A nanobody against a LysR family transcriptional regulator

The site on this LysR family transcriptional regulator from Chloroflexota is a helical surface where leucines and alanines lie among charged and polar residues. A binder must cover nonpolar patches while compensating the polar groups it takes away from water.

The target sequence: MTNEAAGRIFSGVINSALEAVRAASVATQKAEKQIEAFATFAMFDPTTGDESGAPNVTVKEMKTALAVAKTSSFTEAAKGLGMSQPGLSRQIQRVEKAYGINLFYRRSAGAEVTPGGSLVLEAFSDALNALARSFEAATKLS

The starting nanobody: QVQLVESGGGLVQVGGSLRLSCVVSGSLRSLGEMGWYRQAPGKRREMVADITYGGDTDYAGSVKGRFTISRDNAKKTSYLQMNNVKPEDTGVYYCRLFYARSYWGQGTQVTVSS

Predicted structure:
Amino acid sequence: MTNEAAGRIFSGVINSALEAVRAASVATQKAEKQIEAFATFAMFDPTTGDESGAPNVTVKEMKTALAVAKTSSFTEAAKGLGMSQPGLSRQIQRVEKAYGINLFYRRSAGAEVTPGGSLVLEAFSDALNALARSFEAATKLS
Amino acid sequence: QVQLVESGGGLVQVGGSLRLSCVVSGSLRSLGEMGWYRQAPGKRREMVADITYGGDTDYAGSVKGRFTISRDNAKKTSYLQMNNVKPEDTGVYYCRLFYARSYWGQGTQVTVSS
Repeated sequence: MTNEAAGRIFSGVINSALEAVRAASVATQKAEKQIEAFATFAMFDPTTGDESGAPNVTVKEMKTALAVAKTSSFTEAAKGLGMSQPGLSRQIQRVEKAYGINLFYRRSAGAEVTPGGSLVLEAFSDALNALARSFEAATKLS
Repeated sequence: QVQLVESGGGLVQVGGSLRLSCVVSGSLRSLGEMGWYRQAPGKRREMVADITYGGDTDYAGSVKGRFTISRDNAKKTSYLQMNNVKPEDTGVYYCRLFYARSYWGQGTQVTVSS
């Protein structure tokens, strides 16, 4: 199965599951756990398939994706980060290729987060928060 | 469901001070960036201040040096300390939490009078 074919199949399933959770509300914790497990699987590169198959995404790339989500604009995110818009777009495309899904809908001038993108960006936020906590822990030791 | 509740708005004299608070409640795995935005009548909503989970801050140029954003992660609260307020600071102030998507409060009115 190719990365592109796997990505299209998984994106369709993720969108359907996220719509179900939205309609049911946050009271359904079991459904949330199923979607989190599926989003973790959808982050897998199907061509590698092993424990080391997690996407290789840098902290800078995580911050860049979150900036686009925050502003809903590639142009505004690039301005805020001091990057060219084409350079920022290439970074986002690299992250999307690594995950095999689109993080953002490609529509006019705006950038709307896809349902699968929302789950990936939550993971990026959690990772950055963990790094912040680790720095706090290290300074406590000094 | 995630809810953001602002408090501390009201009437303040030019040159005075006001402190806004925003408490986040509901089910989230973690907190993200928190911030304050404002909207004057007939104008677009604009960023006033942002603060990351780790404490890094950013301010609009018009408030830099006068306003201070802070957060208490244990209380899930952000604060905006507004000092030396000016008439142009008048507007509805909205709390924002960004965690993969934006969550917004309902807003609190700040009115600066002479």

All structures and binding changes here come from computational prediction, not laboratory measurement. Numbering runs sequentially along each chain rather than by an antibody scheme. Substitutions are always in the binder, and each trial starts from the working design, the best so far.

Trial 1 logs Tyr53Gly/Asp58Glu/Tyr99Lys/Ala100Gly, and predicted affinity worsens. In the starting binder, Tyr53 of the CDR2 loop lies against target Asn129 and Arg133. In CDR3, Tyr99 hydrogen-bonds to target Asp126, and Ala100 rests on target Leu121 and Glu122. The variant cannot be placed reliably. Losing rings and adding flexible glycines may both hurt, but their effects are not separated.

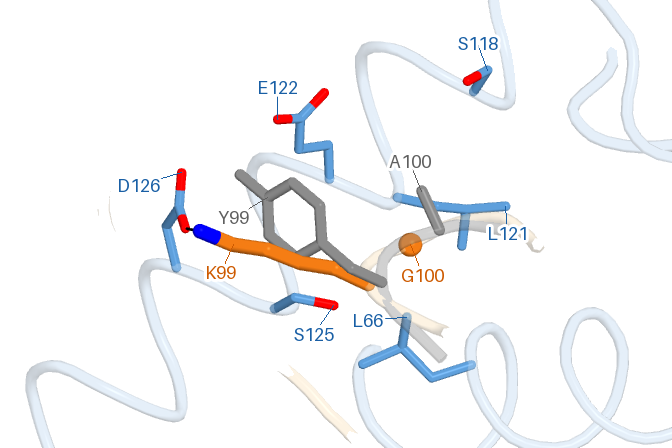
Ala100Gly and Tyr99Lys near target Leu121, Glu122 and Asp126, with old side chains gray, new ones orange and target residues blue. Here and below, any dashes link polar atoms that lie close in one sampled model; a bond that most other predictions lack is treated as absent in the text.

Trial 2 puts Ser30Asn/Thr57Ala on the binder; modelled affinity decreases. Ser30, in CDR1, hydrogen-bonds to target Asn129, while Thr57 has no lasting target contact. No dependable complex emerges to show which substitution matters.

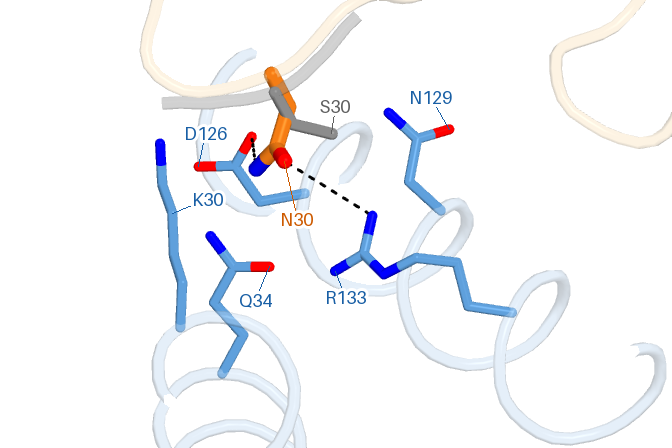
Ser30Asn near target Asp126, Asn129 and Arg133.

In trial 3, the Phe98Val variant's computed affinity declines. The CDR3 phenylalanine covers target Leu66, Ala69 and Lys70. Valine is probably too short to span this patch, though the variant's placement is uncertain.

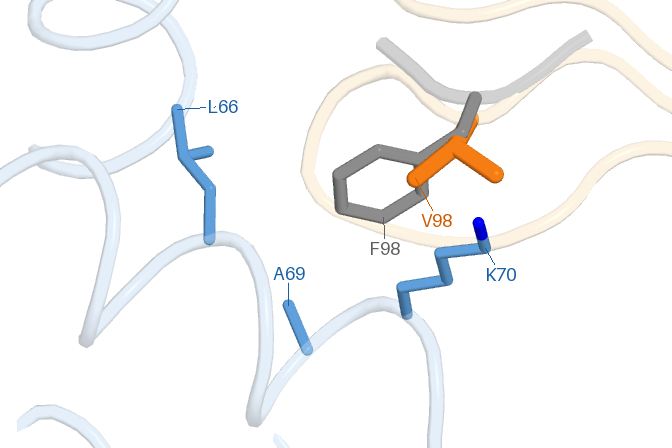
Phe98Val beside target Leu66, Ala69 and Lys70.

Trial 4 logs Ser30Asn/Tyr53Ile/Gly54Phe/Ala100Ser, and predicted affinity improves. The binder shifts on the site. Where Gly54 only grazes target Ala132, Phe54 lies against Lys63, Leu131, Ala132 and Phe135. Ile53 settles on target Leu128 and Asn129, Asn30 hydrogen-bonds to target Asp126 and Arg133, and Ser100 keeps alanine's contacts. Binder Tyr99 also gains a backbone hydrogen bond to target Ser125.

New nonpolar burial is a plausible cause, but no substitution is isolated. Notice that Ser30Asn also appears in trial 2, with the opposite outcome. All four enter the working design.

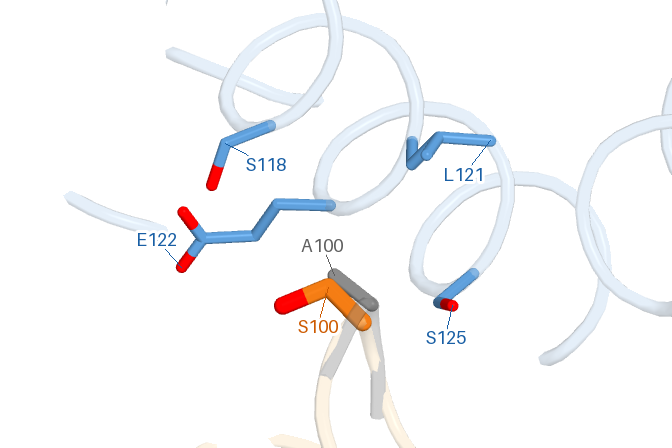
Ala100Ser near target Ser118, Leu121 and Glu122.

Trial 5 puts Asp58Glu on the binder; expected affinity roughly matches the working design's. Neither acidic side chain steadily touches the target, which probably explains the indifference. Asp58 stays.

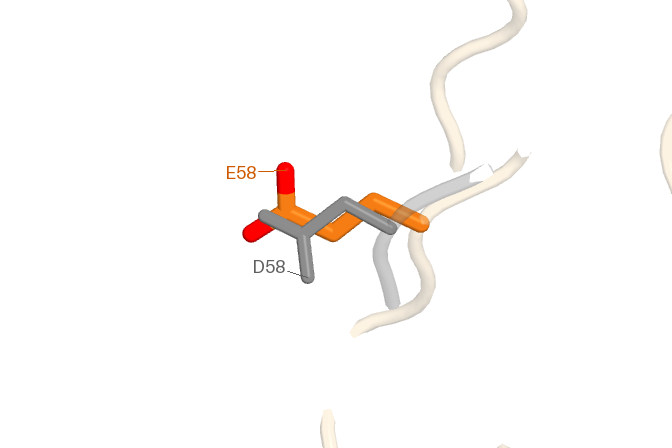
Asp58Glu, with no target residue close enough to draw.

In trial 6, the Tyr99Leu variant's computed affinity declines. Leucine keeps the packing and backbone hydrogen bond with target Ser125, but loses the contact with Glu122 and the hydrogen bond to Asp126. Nonpolar bulk alone apparently cannot replace a ring tipped with a hydroxyl.

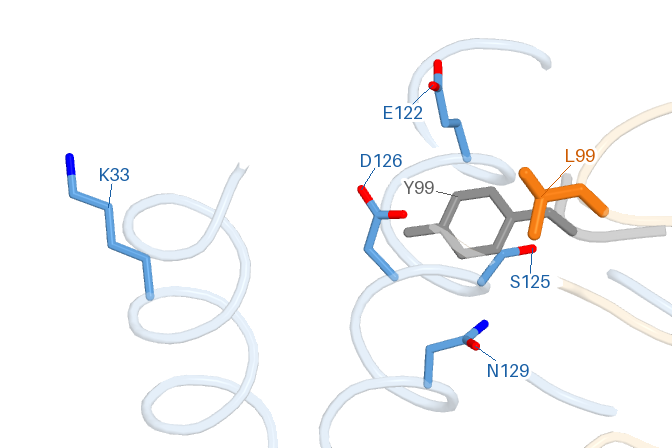
Tyr99Leu near target Glu122, Ser125 and Asp126.

Trial 7 logs Leu28Asp/Arg29Gly/Leu31Tyr/Ser100Glu, and predicted affinity worsens sharply. Beforehand, binder Leu28 and Arg29 make little or no target contact, Leu31 hydrogen-bonds through its backbone to target Asn129, and Ser100 sits against target Leu121 and Glu122. A glutamate there could repel Glu122, but without a trustworthy structure this remains a guess.

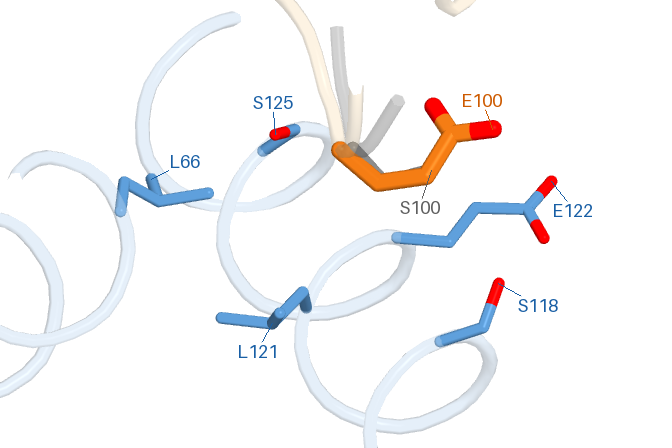
Ser100Glu near target Leu121, Glu122 and Ser125.

Trial 8 puts Asn30Phe on the binder; modelled affinity increases greatly. Asparagine's hydrogen bonds give way to a ring lying across target Asp126, Asn129, Ala130 and Arg133. Polar side chains have carbon-rich stems, and covering these may pay better than exposed hydrogen bonds that compete with water.

The effects spread. Target Arg133 gains a hydrogen bond from the binder's Ile53 backbone and contact with framework Asn73, although the like charge of binder Arg71 comes close. The binder loses Leu31's bond to target Asn129 and Phe54's contact with target Lys63. Phe30 is carried forward.

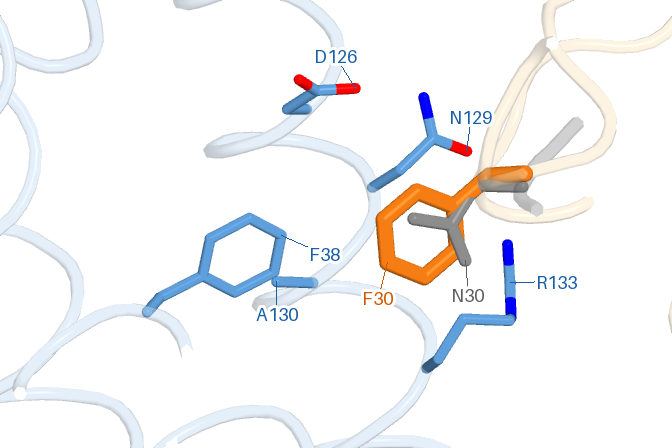
Asn30Phe beside target Asp126, Asn129, Ala130 and Arg133.

In trial 9, the Leu31Tyr/Ile53Leu/Arg96Ser/Tyr99Trp variant's computed affinity declines steeply. Binder Arg96 hydrogen-bonds to the backbone of target Lys70, which serine is unlikely to reach, and tryptophan lacks the hydroxyl that Tyr99 can offer target Asp126. Either might matter, but the variant has no reliable binding geometry to examine.

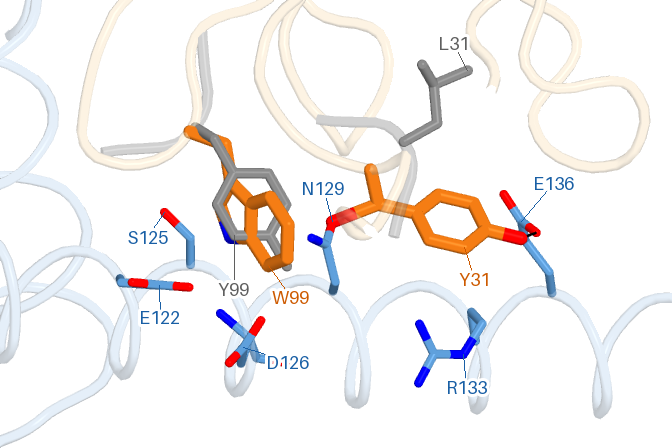
Tyr99Trp and Leu31Tyr near target Glu122, Asp126, Asn129 and Arg133.

Trial 10 logs Tyr99Arg, and predicted affinity worsens greatly. Arginine forms salt bridges with target Glu122 and Asp126, but tyrosine's hydrogen bond to Asp126 and backbone bond to Ser125 are gone, and contacts elsewhere rearrange. Complementary charge is no guarantee: stripping water from these groups may cost more than pairing them returns.

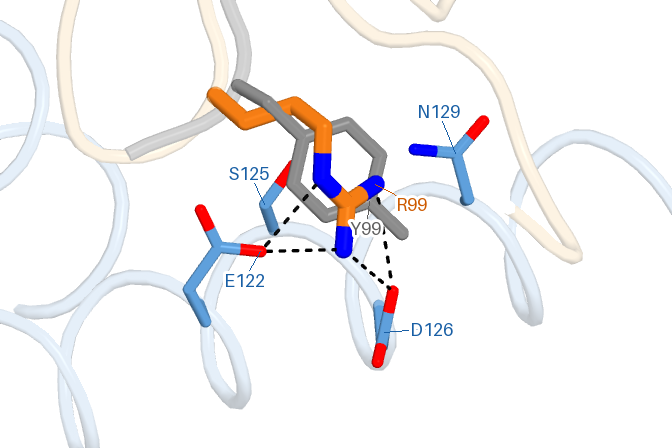
Tyr99Arg near target Glu122, Ser125 and Asp126.

Trial 11 puts Phe30Ser/Phe54Pro on the binder; expected affinity decreases sharply. The rings resting on target Ala130 and Ala132 disappear together, and proline may distort CDR2. The resulting complex is too uncertain to apportion the loss.

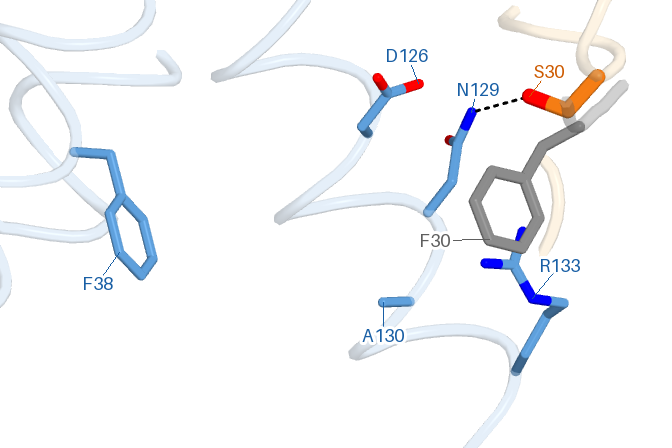
Phe30Ser beside target Asp126, Asn129, Ala130 and Arg133.

In trial 12, the Thr52Ser variant's computed affinity is on par with the working design's. Neither residue holds a target contact, so the methyl group seems dispensable. Thr52 is retained.

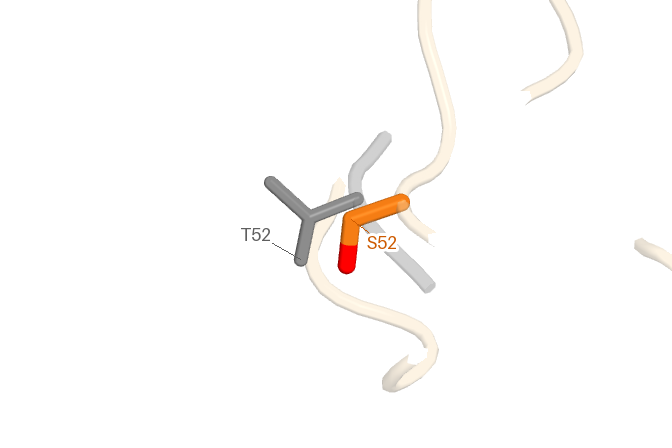
Thr52Ser, with no target residue near enough to show.

Trial 13 logs Phe98Ile, and predicted affinity worsens severely. As with valine, no convincing bound arrangement appears. Both replacements are hydrophobic but branch near the backbone, suggesting that target Leu66, Ala69 and Lys70 call for the ring's reach and flat shape.

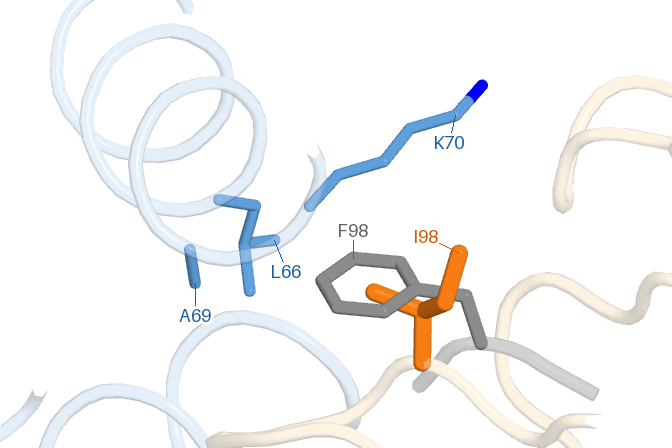
Phe98Ile beside target Leu66, Ala69 and Lys70.

Trial 14 puts Phe54Tyr/Ser100Asn on the binder; modelled affinity increases. Tyr54 stays on target Ala132 and also reaches Lys63. Asn100 keeps the packing against target Leu121 and Glu122, and adds hydrogen bonds to the side chain and backbone of Ser118, plausibly because its amide extends farther than serine's hydroxyl. Either or both could explain the gain, and both join the working design.

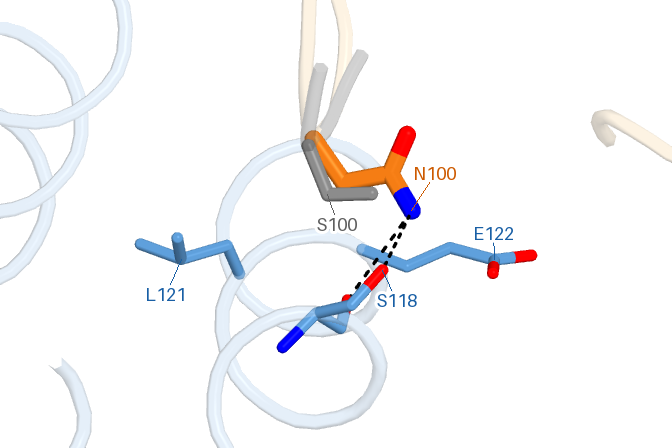
Ser100Asn near target Ser118, Leu121 and Glu122.

In trial 15, the Phe30Tyr variant's computed affinity is about level with the working design's. Tyrosine covers the same target residues, suggesting that the ring does the work and the hydroxyl adds little. Phe30 stays.

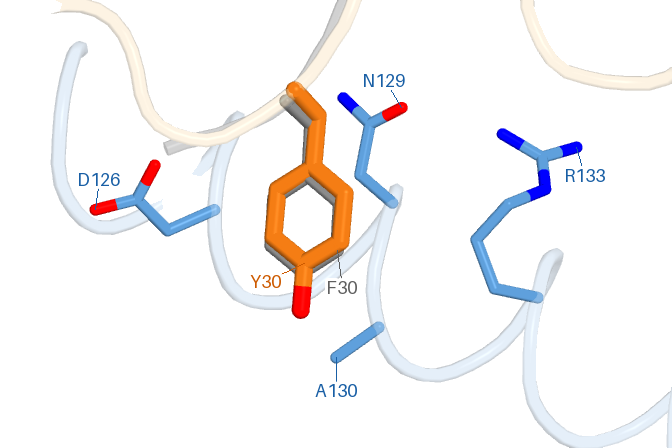
Phe30Tyr beside target Asp126, Asn129, Ala130 and Arg133.

Trial 16 logs Phe30Ser/Ile53Tyr/Tyr99Lys/Asn100Gly, and predicted affinity worsens greatly. The binder gives up its rings at 30 and 99, the isoleucine on target Leu128 and the amide at target Ser118. It cannot be positioned with confidence, and these losses may compound one another.

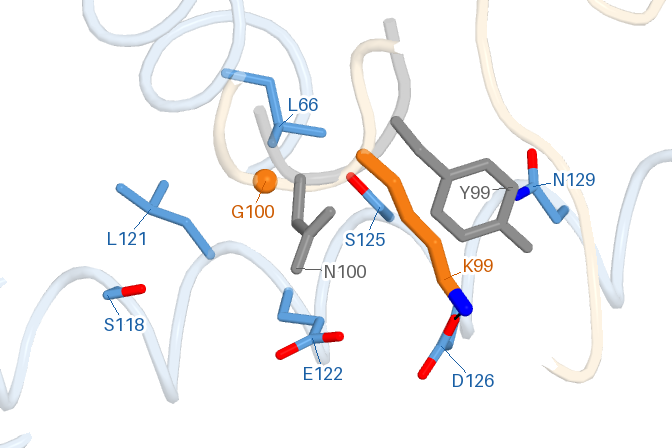
Tyr99Lys and Asn100Gly near target Ser118, Glu122, Ser125 and Asp126.

The best design overall comes from trial 14 and carries Ser30Phe/Tyr53Ile/Gly54Tyr/Ala100Asn relative to the start. Its interface is confidently modelled, and its predicted binding is far better than the starting nanobody's.

Its sequence: QVQLVESGGGLVQVGGSLRLSCVVSGSLRFLGEMGWYRQAPGKRREMVADITIYGDTDYAGSVKGRFTISRDNAKKTSYLQMNNVKPEDTGVYYCRLFYNRSYWGQGTQVTVSS

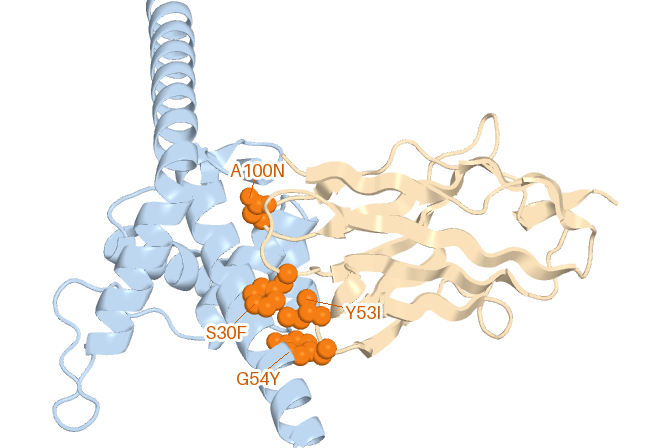
The final complex, with the target pale blue, the binder pale orange and side chains that differ from the start as orange spheres.

The predictions favor aromatic rings at three binder positions. Position 30 takes phenylalanine or tyrosine over the target surface around Ala130. Position 98 prefers phenylalanine on target Leu66, Ala69 and Lys70. Position 99 prefers tyrosine, which combines packing with a hydrogen bond to target Asp126.

Ile53, a ring at 54 and Asn100 are favored too, though only as parts of combined changes. Binder Glu33 and Arg96 hold target Lys70, but neither is tested alone. Conservative substitutions at binder positions 52 and 58 make little predicted difference. The models argue against valine or isoleucine at 98, against leucine or arginine at 99 despite the acidic neighbors and, less certainly, against shrinking residue 30 or putting negative charge at 100.